# Fitting an antibody to the strands and helix of a bacterial toxin

This site on a bacterial toxin poses a mixed chemical problem. Leucines on its strands and an isoleucine on its C-terminal helix lie among charged side chains and exposed backbone, so a binder has to cover greasy surface without leaving polar groups buried and unpaired.

Target sequence: MIDLAKITGFDWDDGNARKNDKHDVSTAEAEQIFFNDPLLLLADGKHSQGESRFHALGKTDEGRTLHITFTLRKAGEKIRVISARDMHRKERKIYEQTT

Starting antibody Fv: VH: EVQLVQSGAEVKKPGESLKISCKGSGYTAIYELDGWVRQMPGKGLEWMGIINTLTDERRYSPSFQGQVTISADKSISTAYLQWSSLKASDTAMYYCARRVIEEEDFELKEYWGQGTLVTVSS VL: QSVLTQPPSVSGAPGQRVTISCTGSSSNIGGKDGIHWYQQLPGTAPKLLIYGNSDRHSGVPDRFSGSKSGTSASLAITGLQSEDEADYYCQSQETRDSSAVFGGGTKLTVL

In silico complex, binder last:
């Protein structure tokens, strides 16, 4: 279960911060989508074994459409971004259809 | 083949409780909203409420807030609509409507159950 | 709380074009809500035709189309056929929390 009202911040270190740079997505951009509407949260389908992973489709402050894979840390209070990239065409279609 | 199968018709008396169900099969969802719709005899559609099975968040129409309980058991792909004390005015057809994003094709789909007729006679 | 107003009935001859209006307010149709259209054939469950203002649901013919302008939405049916005789409902759905409301419905009669 995801309760965004419990979120107090993000869990960044060198590992996940550098990983997102290769898609030209800053930590600031990745964080922004969680505070902008609309935000579409998705389950990790048949692959939700072990550590729970989730996906978020959303927009940055400047309107860039991102896909974020993330998990929750610190008893569900911190978002740990696993990957951040631009939405693919099919993801943008779904995102726009829900907005 | 995707199916939503609702529990069978009910004949009840005022004051009785009731829980009706809507079971889905034939798909794998990464996003799911389970909604309920009332249609009184000869009348239009009324949105009752919805549950998001990922967040467990519920929303009710103001007309139904406090009148019914919407719940789901994701492990058996089943949503429920529940009254603690039925009234004659609850006589209606009740549909479940389920909106999903399917993992297989990443497409938004909406499925409807066949309806459950509830008759509350005084 | 939001009210969506539809004409009680519309009619058309086979082959013609009809439109069904759905009038709301700046807080629903005029805002960020998604507008959906449903068909209910006699004695059956409703069926989604159009979602997100203008997208056709799987299997819906392209003679059905939706649009939105200002505080009003419209369903257009071209090439009208006798099997199109049904009740049609608009629905406004808030994207943030998925709250929704149906319009009162429109009975389409094919002459």
């Amino acid at each position: 279960m995801i309760d965004l009202a419990k979120i107090t911040g993000f869990d960044w270190d060198d590992g996940n911060a550098r990983k997102n740079d290769k898609h030209d997505v800053s930590t600031a951009e990745a964080e922004q989508i969680f505070f902008n509407d609309p935000l579409l949260l998705l389950a990790d389908g048949k692959h939700s074994q072990g550590e729970s992973r989730f996906h978020a489709l959303g927009k940055t402050d400047e309107g860039r459409t991102l896909h974020i894979t993330f998990t929750l840390r610190k008893a569900g209070e911190k978002i740990r971004v696993i990957s951040a990239r631009d939405m693919h065409r099919k993801e943008r279609k779904i995102y726009e259809q829900t907005t | 083949e995707v199916q939503l199968v609702q529990s069978g018709a009910e004949v009840k008396k005022p004051g009785e409780s009731l829980k009706i169900s809507c079971k889905g099969s034939g798909y794998t969802a990464i996003y799911e909203l389970d909604g309920w719709v009332r249609q009184m005899p000869g009348k239009g559609l009324e949105w009752m409420g919805i549950i998001n099975t990922l967040t467990d968040e519920r929303r009710y129409s103001p007309s139904f807030q406090g009148q019914v309980t919407i719940s789901a058991d994701k492990s058996i792909s089943t949503a429920y609509l529940q009254w603690s004390s039925l009234k004659a005015s609850d006589t209606a057809m009740y549909y479940c409507a389920r909106r999903v994003i399917e993992e297989e094709d990443f497409e938004l789909k909406e499925y409807w159950g066949q309806g459950t007729l509830v008759t509350v006679s005084s | 709380q939001s009210v969506l107003t539809q004409p009680p009935s519309v009619s058309g001859a086979p082959g013609q074009r009809v439109t069904i209006s759905c009038t709301g307010s700046s807080s629903n149709i005029g805002g960020k809500d998604g507008i959906h259209w449903y068909q209910q054939l006699p004695g059956t469950a409703p069926k989604l035709l159009i979602y997100g203002n203008s997208d056709r649901h799987s299997g819906v013919p392209d003679r059905f189309s939706g649009s939105k302008s200002g505080t009003s939405a419209s369903l257009a049916i071209t090439g009208l056929q006798s099997e199109d005789e049904a009740d049609y409902y608009c629905q406004s759905q808030e994207t943030r929390d998925s709250s929704a409301v149906f319009g009162g419905g429109t009975k389409l009669t094919v002459l």

All structures and outcomes here were computed, and none was tested at the bench. Antibody residues are marked VH or VL and numbered sequentially along each chain.

## CDR-H2 on the strands, CDR-H3 on the helix

The first candidate was VH L54M + VL K32W. VH L54, in CDR-H2, nestled among target I2, L41, L42, A43 and F54, while VL K32, in CDR-L1, had no consistent partner. The pair ranked far lower than the start and could not be reliably placed on the toxin. Flexible methionine may have filled the leucine's niche poorly, but either swap could have been responsible.

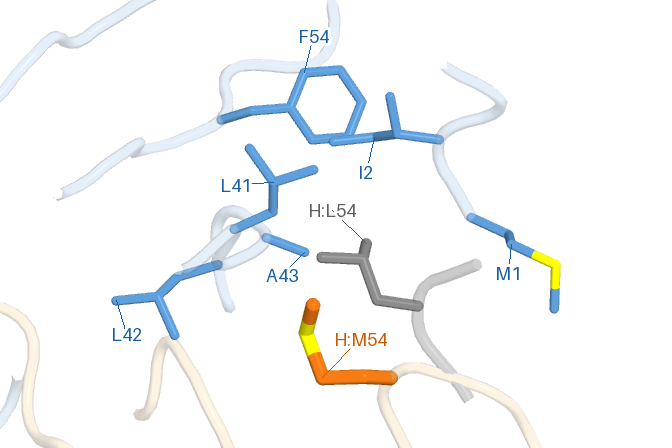
VH L54M beside target I2, L41, L42 and F54, with the old side chain gray, the new one orange and target residues blue. These views use one predicted model apiece and draw its polar contacts as dashes; the description keeps to bonds found in a majority of the models.

Next came VH T53M + F106I. VH T53 only grazed target M1, whereas VH F106, in CDR-H3, lay against target L42, K90, E91 and I94. The modelled interaction got much weaker, with no dependable pose. Isoleucine probably lacked the ring's reach between strand and helix, although the methionine may also have contributed.

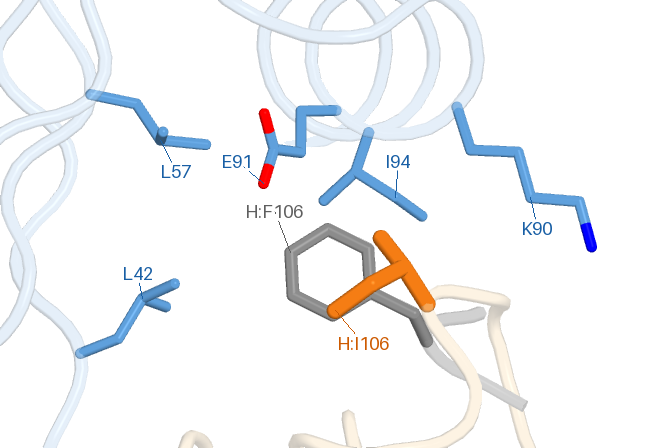
VH F106I with target L42, K90, E91 and I94.

VH L54Y + D56H changed the leucine on the strands and an aspartate that rested on target M1. This was a far poorer predicted binder, and its position was uncertain. Tyrosine may have been too large and polar for the leucine's spot, though its effect was not separated from the histidine's.

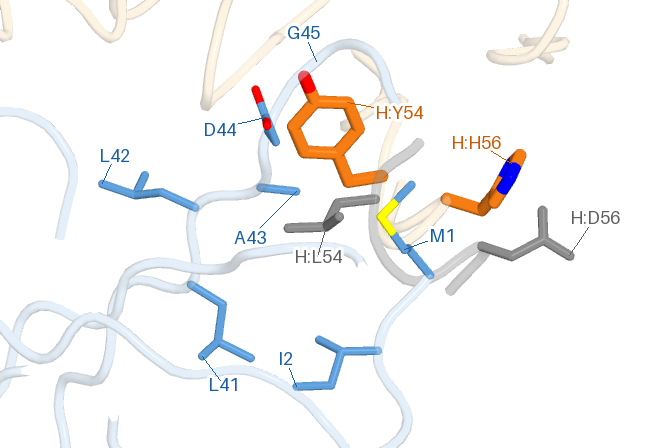
VH L54Y + D56H near target M1, I2, L41, L42 and A43.

## The light chain rim and the loops over the strands

VL R96I replaced a CDR-L3 arginine that just brushed target D37. The ranking stayed about level, and the start remained the best design so far. The isoleucine leaned on target T98, while VH E103 lost its hydrogen bond to the backbone of target K46. The gain and loss may have cancelled.

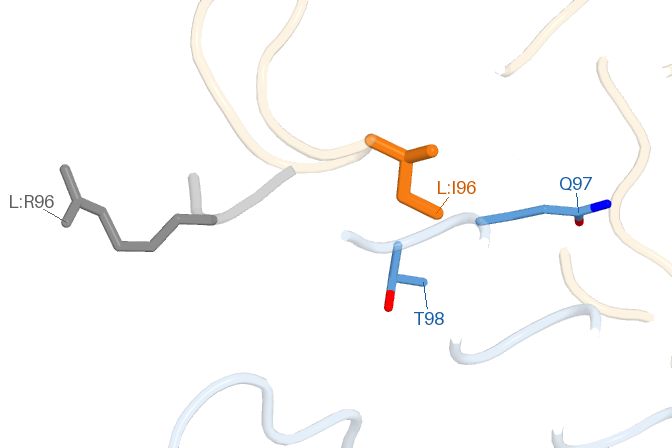
VL R96I near target Q97 and T98, with the old binder laid onto the new pose.

In VH Y31W + T55F, the original CDR-H1 tyrosine covered target L40 and L42, and the CDR-H2 threonine skimmed target M1 and I2. Together the swaps were predicted to weaken binding. No clear binding geometry emerged. Both added bulk, so crowding at either position was a plausible cause.

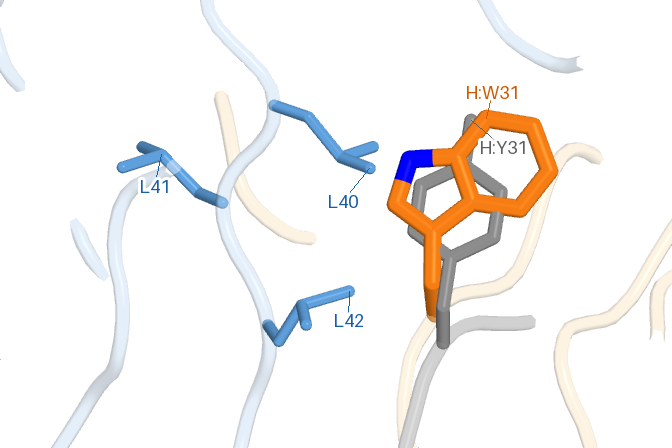
VH Y31W beside target L40, L41 and L42.

VL K32Y changed only the CDR-L1 lysine that lacked a steady contact. It ranked lower and gave no trustworthy pose. The contacts did not explain this loss.

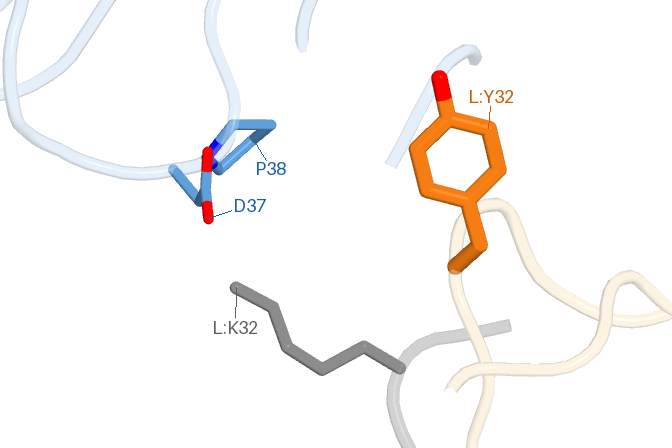
VL K32Y near target D37 and P38, with the variant laid onto the earlier design's pose.

## Heavy chain contacts around target L42 and I94

VH F106D put an aspartate in place of the ring touching target L42, K90, E91 and I94. The swap was expected to hurt badly, and the antibody no longer had a well-defined placement. Although target K90 offered a positive charge, a short carboxylate would likely give up the hydrophobic packing and sit uncomfortably near target E91.

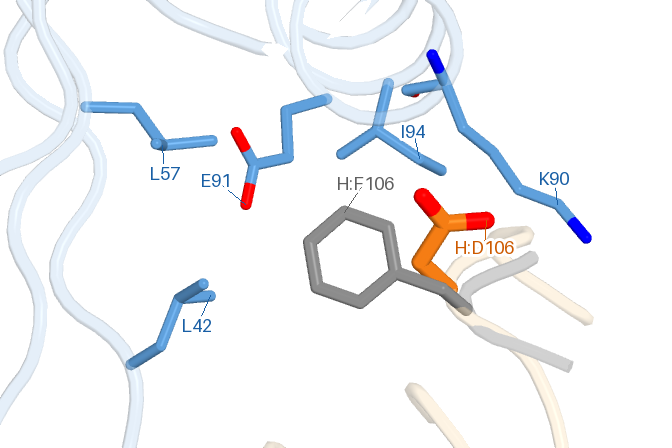
VH F106D among target L42, K90, E91 and I94, with the variant laid onto the earlier design's pose.

VH I30D altered a CDR-H1 residue whose backbone hydrogen-bonded to that of target A43. The modelled interaction weakened, leaving the new contacts unresolved. Aspartate has the same backbone groups, so the cost may have come from losing a β-branched side chain or from bringing charge against the strand.

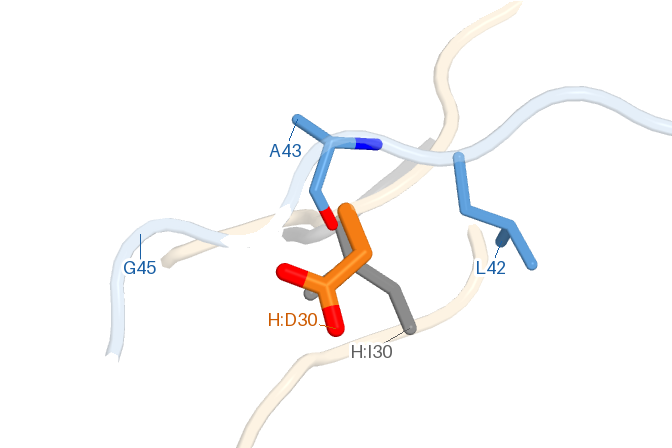
VH I30D beside target L42, A43 and G45.

VH I101E + F106Y changed two CDR-H3 residues that both pressed on target I94, the phenylalanine also reaching target L42, K90 and E91. The candidate ranked far lower, without a convincing pose. Each swap added polarity to a greasy contact, a likely penalty that could not be assigned to either alone.

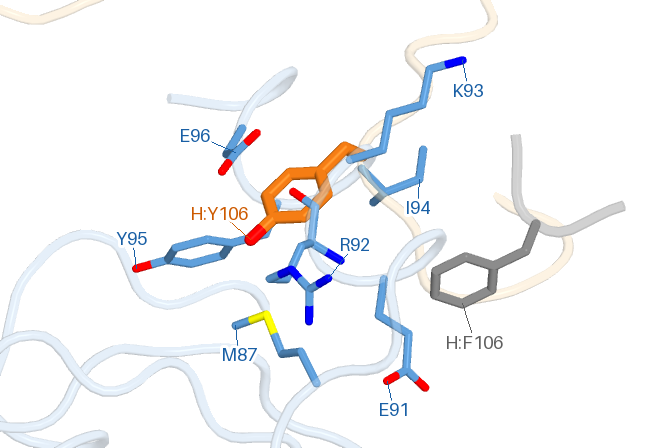
VH F106Y near target E91, I94 and Y95, with the variant laid onto the earlier design's pose.

## CDR-H2 and the toxin's termini

VH L54N exchanged the leucine lying among target I2, L41, L42, A43 and F54 for an amide of similar size. Predicted binding weakened sharply, and no reliable complex formed in the model. Since size changed little, the result suggested that this position depended on hydrophobic character.

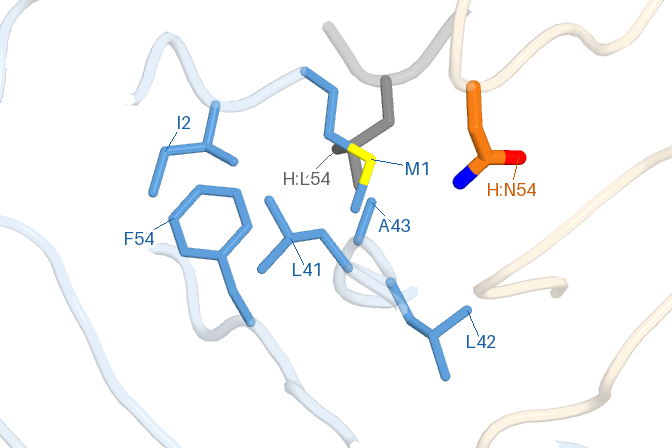
VH L54N with target I2, L41, L42, A43 and F54.

VH L54F + D105G combined a swap of that leucine with one in CDR-H3, where the backbone of VH D105 hydrogen-bonded to target K90. The result was a much poorer predicted binder whose contacts could not be read with confidence. Phenylalanine is hydrophobic but may have been the wrong shape, and glycine may have loosened its loop.

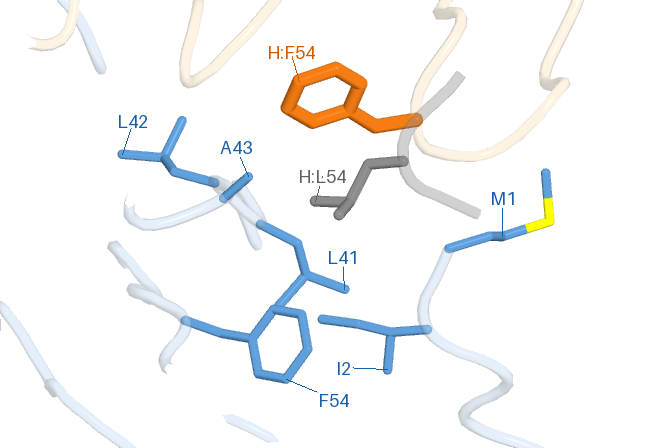
VH L54F with target I2, L41, L42, A43 and F54.

VH T55H replaced the threonine in glancing contact with target M1 and I2. It ranked below the start, still the best design so far, and its pose was unsettled. Together with the earlier pair containing VH T55F, this hinted that a ring fitted poorly here, or that threonine helped shape the loop.

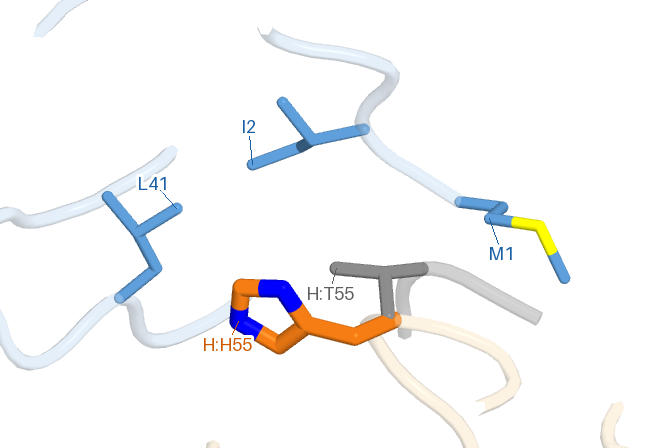
VH T55H near target M1, I2 and L41.

VH D56N + VL T95N involved both ends of the toxin chain: the aspartate rested on target M1, and the CDR-L3 threonine on target T99. This candidate ranked higher and became the best design so far. Both asparagines kept those contacts, while VH E103 lost its packing and hydrogen bond with target K46. The contacts offered no clear reason for the gain, and neither swap could be credited alone.

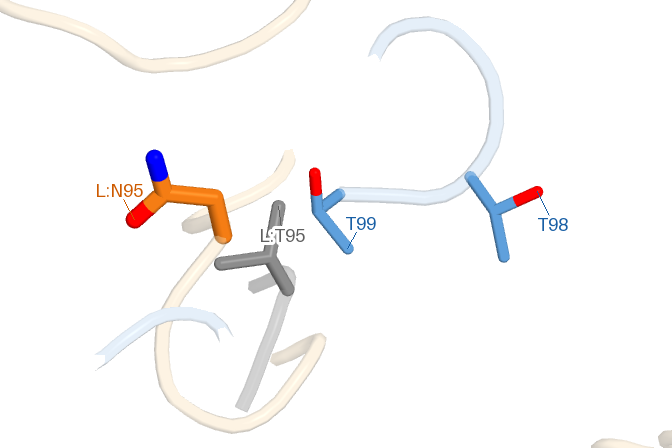
VL T95N beside target T98 and T99.

## CDR-H1 at the strand edge

On that new background, VH I30T replaced an isoleucine that touched target A43 and paired with its backbone. The swap was predicted to strengthen binding and was carried forward. Threonine kept the pairing, added another hydrogen bond to the backbone of target A43 and settled against target L42. Elsewhere, VH E103 gained a hydrogen bond to the backbone of target G45 but approached the like charge of target D44. Unlike aspartate, threonine is neutral and β-branched, so it probably preserved isoleucine's fit while supplying a useful hydroxyl.

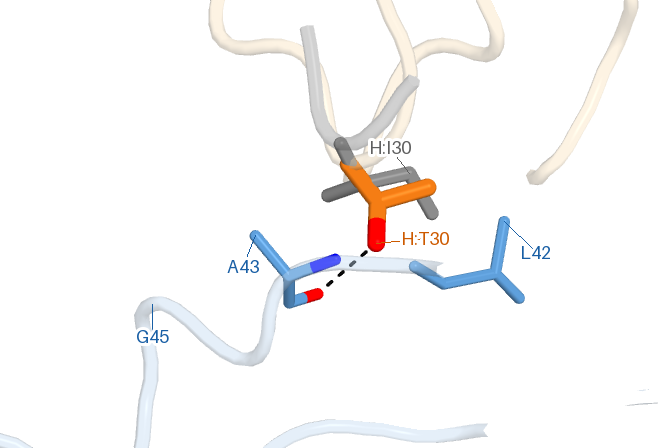
VH I30T beside target L42, A43 and G45.

## CDR-H3 and the end of the helix

VH L108S, added to the best design so far, shortened a CDR-H3 side chain that lay against target Q97. The modelled interaction got stronger, and the swap was kept. Serine itself only grazed target I94. However, VL K32 now hydrogen-bonded to the backbone of target T99, and VL N95 bonded to the backbone of target Q97 and touched target T98, although VL Y51 lost its packing on target Q97. Removing bulk may have let the toxin's tail settle against the light chain loops.

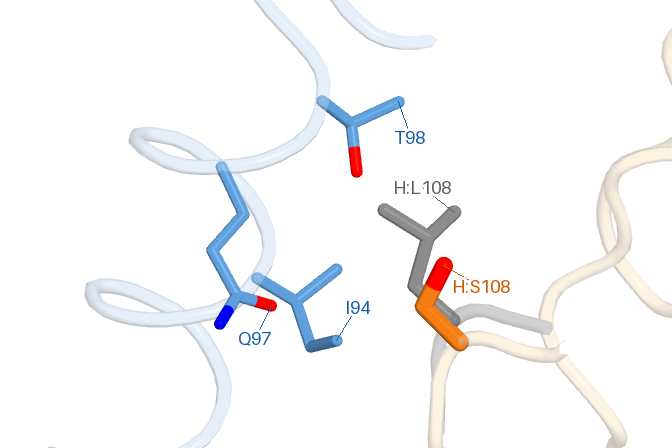
VH L108S near target I94, Q97 and T98.

## The whole interface

The best design overall carried VH I30T + D56N + L108S and VL T95N. It ranked far higher than the start, and its interface was predicted with confidence.

Final sequence: VH: EVQLVQSGAEVKKPGESLKISCKGSGYTATYELDGWVRQMPGKGLEWMGIINTLTNERRYSPSFQGQVTISADKSISTAYLQWSSLKASDTAMYYCARRVIEEEDFESKEYWGQGTLVTVSS VL: QSVLTQPPSVSGAPGQRVTISCTGSSSNIGGKDGIHWYQQLPGTAPKLLIYGNSDRHSGVPDRFSGSKSGTSASLAITGLQSEDEADYYCQSQENRDSSAVFGGGTKLTVL

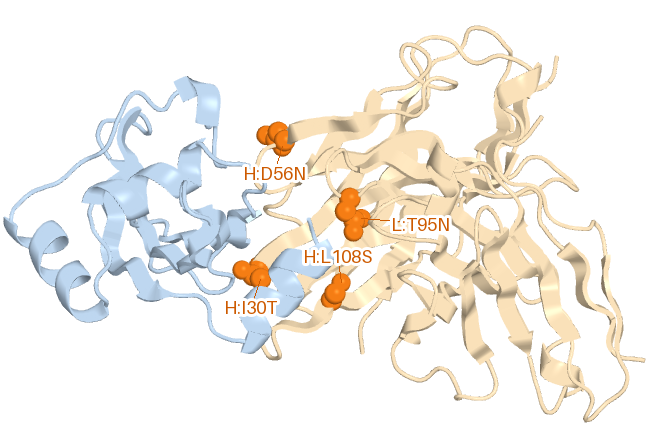
The whole final complex, with the target pale blue, the binder pale orange and side chains that differ from the start as orange spheres.

The predictions favored two hydrophobic anchors: leucine at VH 54 against the target's strands and I2, and phenylalanine at VH 106 between target L42 and I94. VH Y31 and I101 extended that cover. Around it, they favored neutral polar side chains at positions that bonded to target backbone, namely threonine at VH 30 and asparagine at VL 95, the latter tested only alongside VH D56N. A small residue suited VH 108, lysine at VL 32 reached the toxin's tail, and VH E107 formed a salt bridge with target K90.

They argued most strongly against a polar or charged replacement for either anchor, and every candidate that altered one ranked far lower. Aspartate at VH 30 and rings at VH 55 or VL 32 were also disfavored.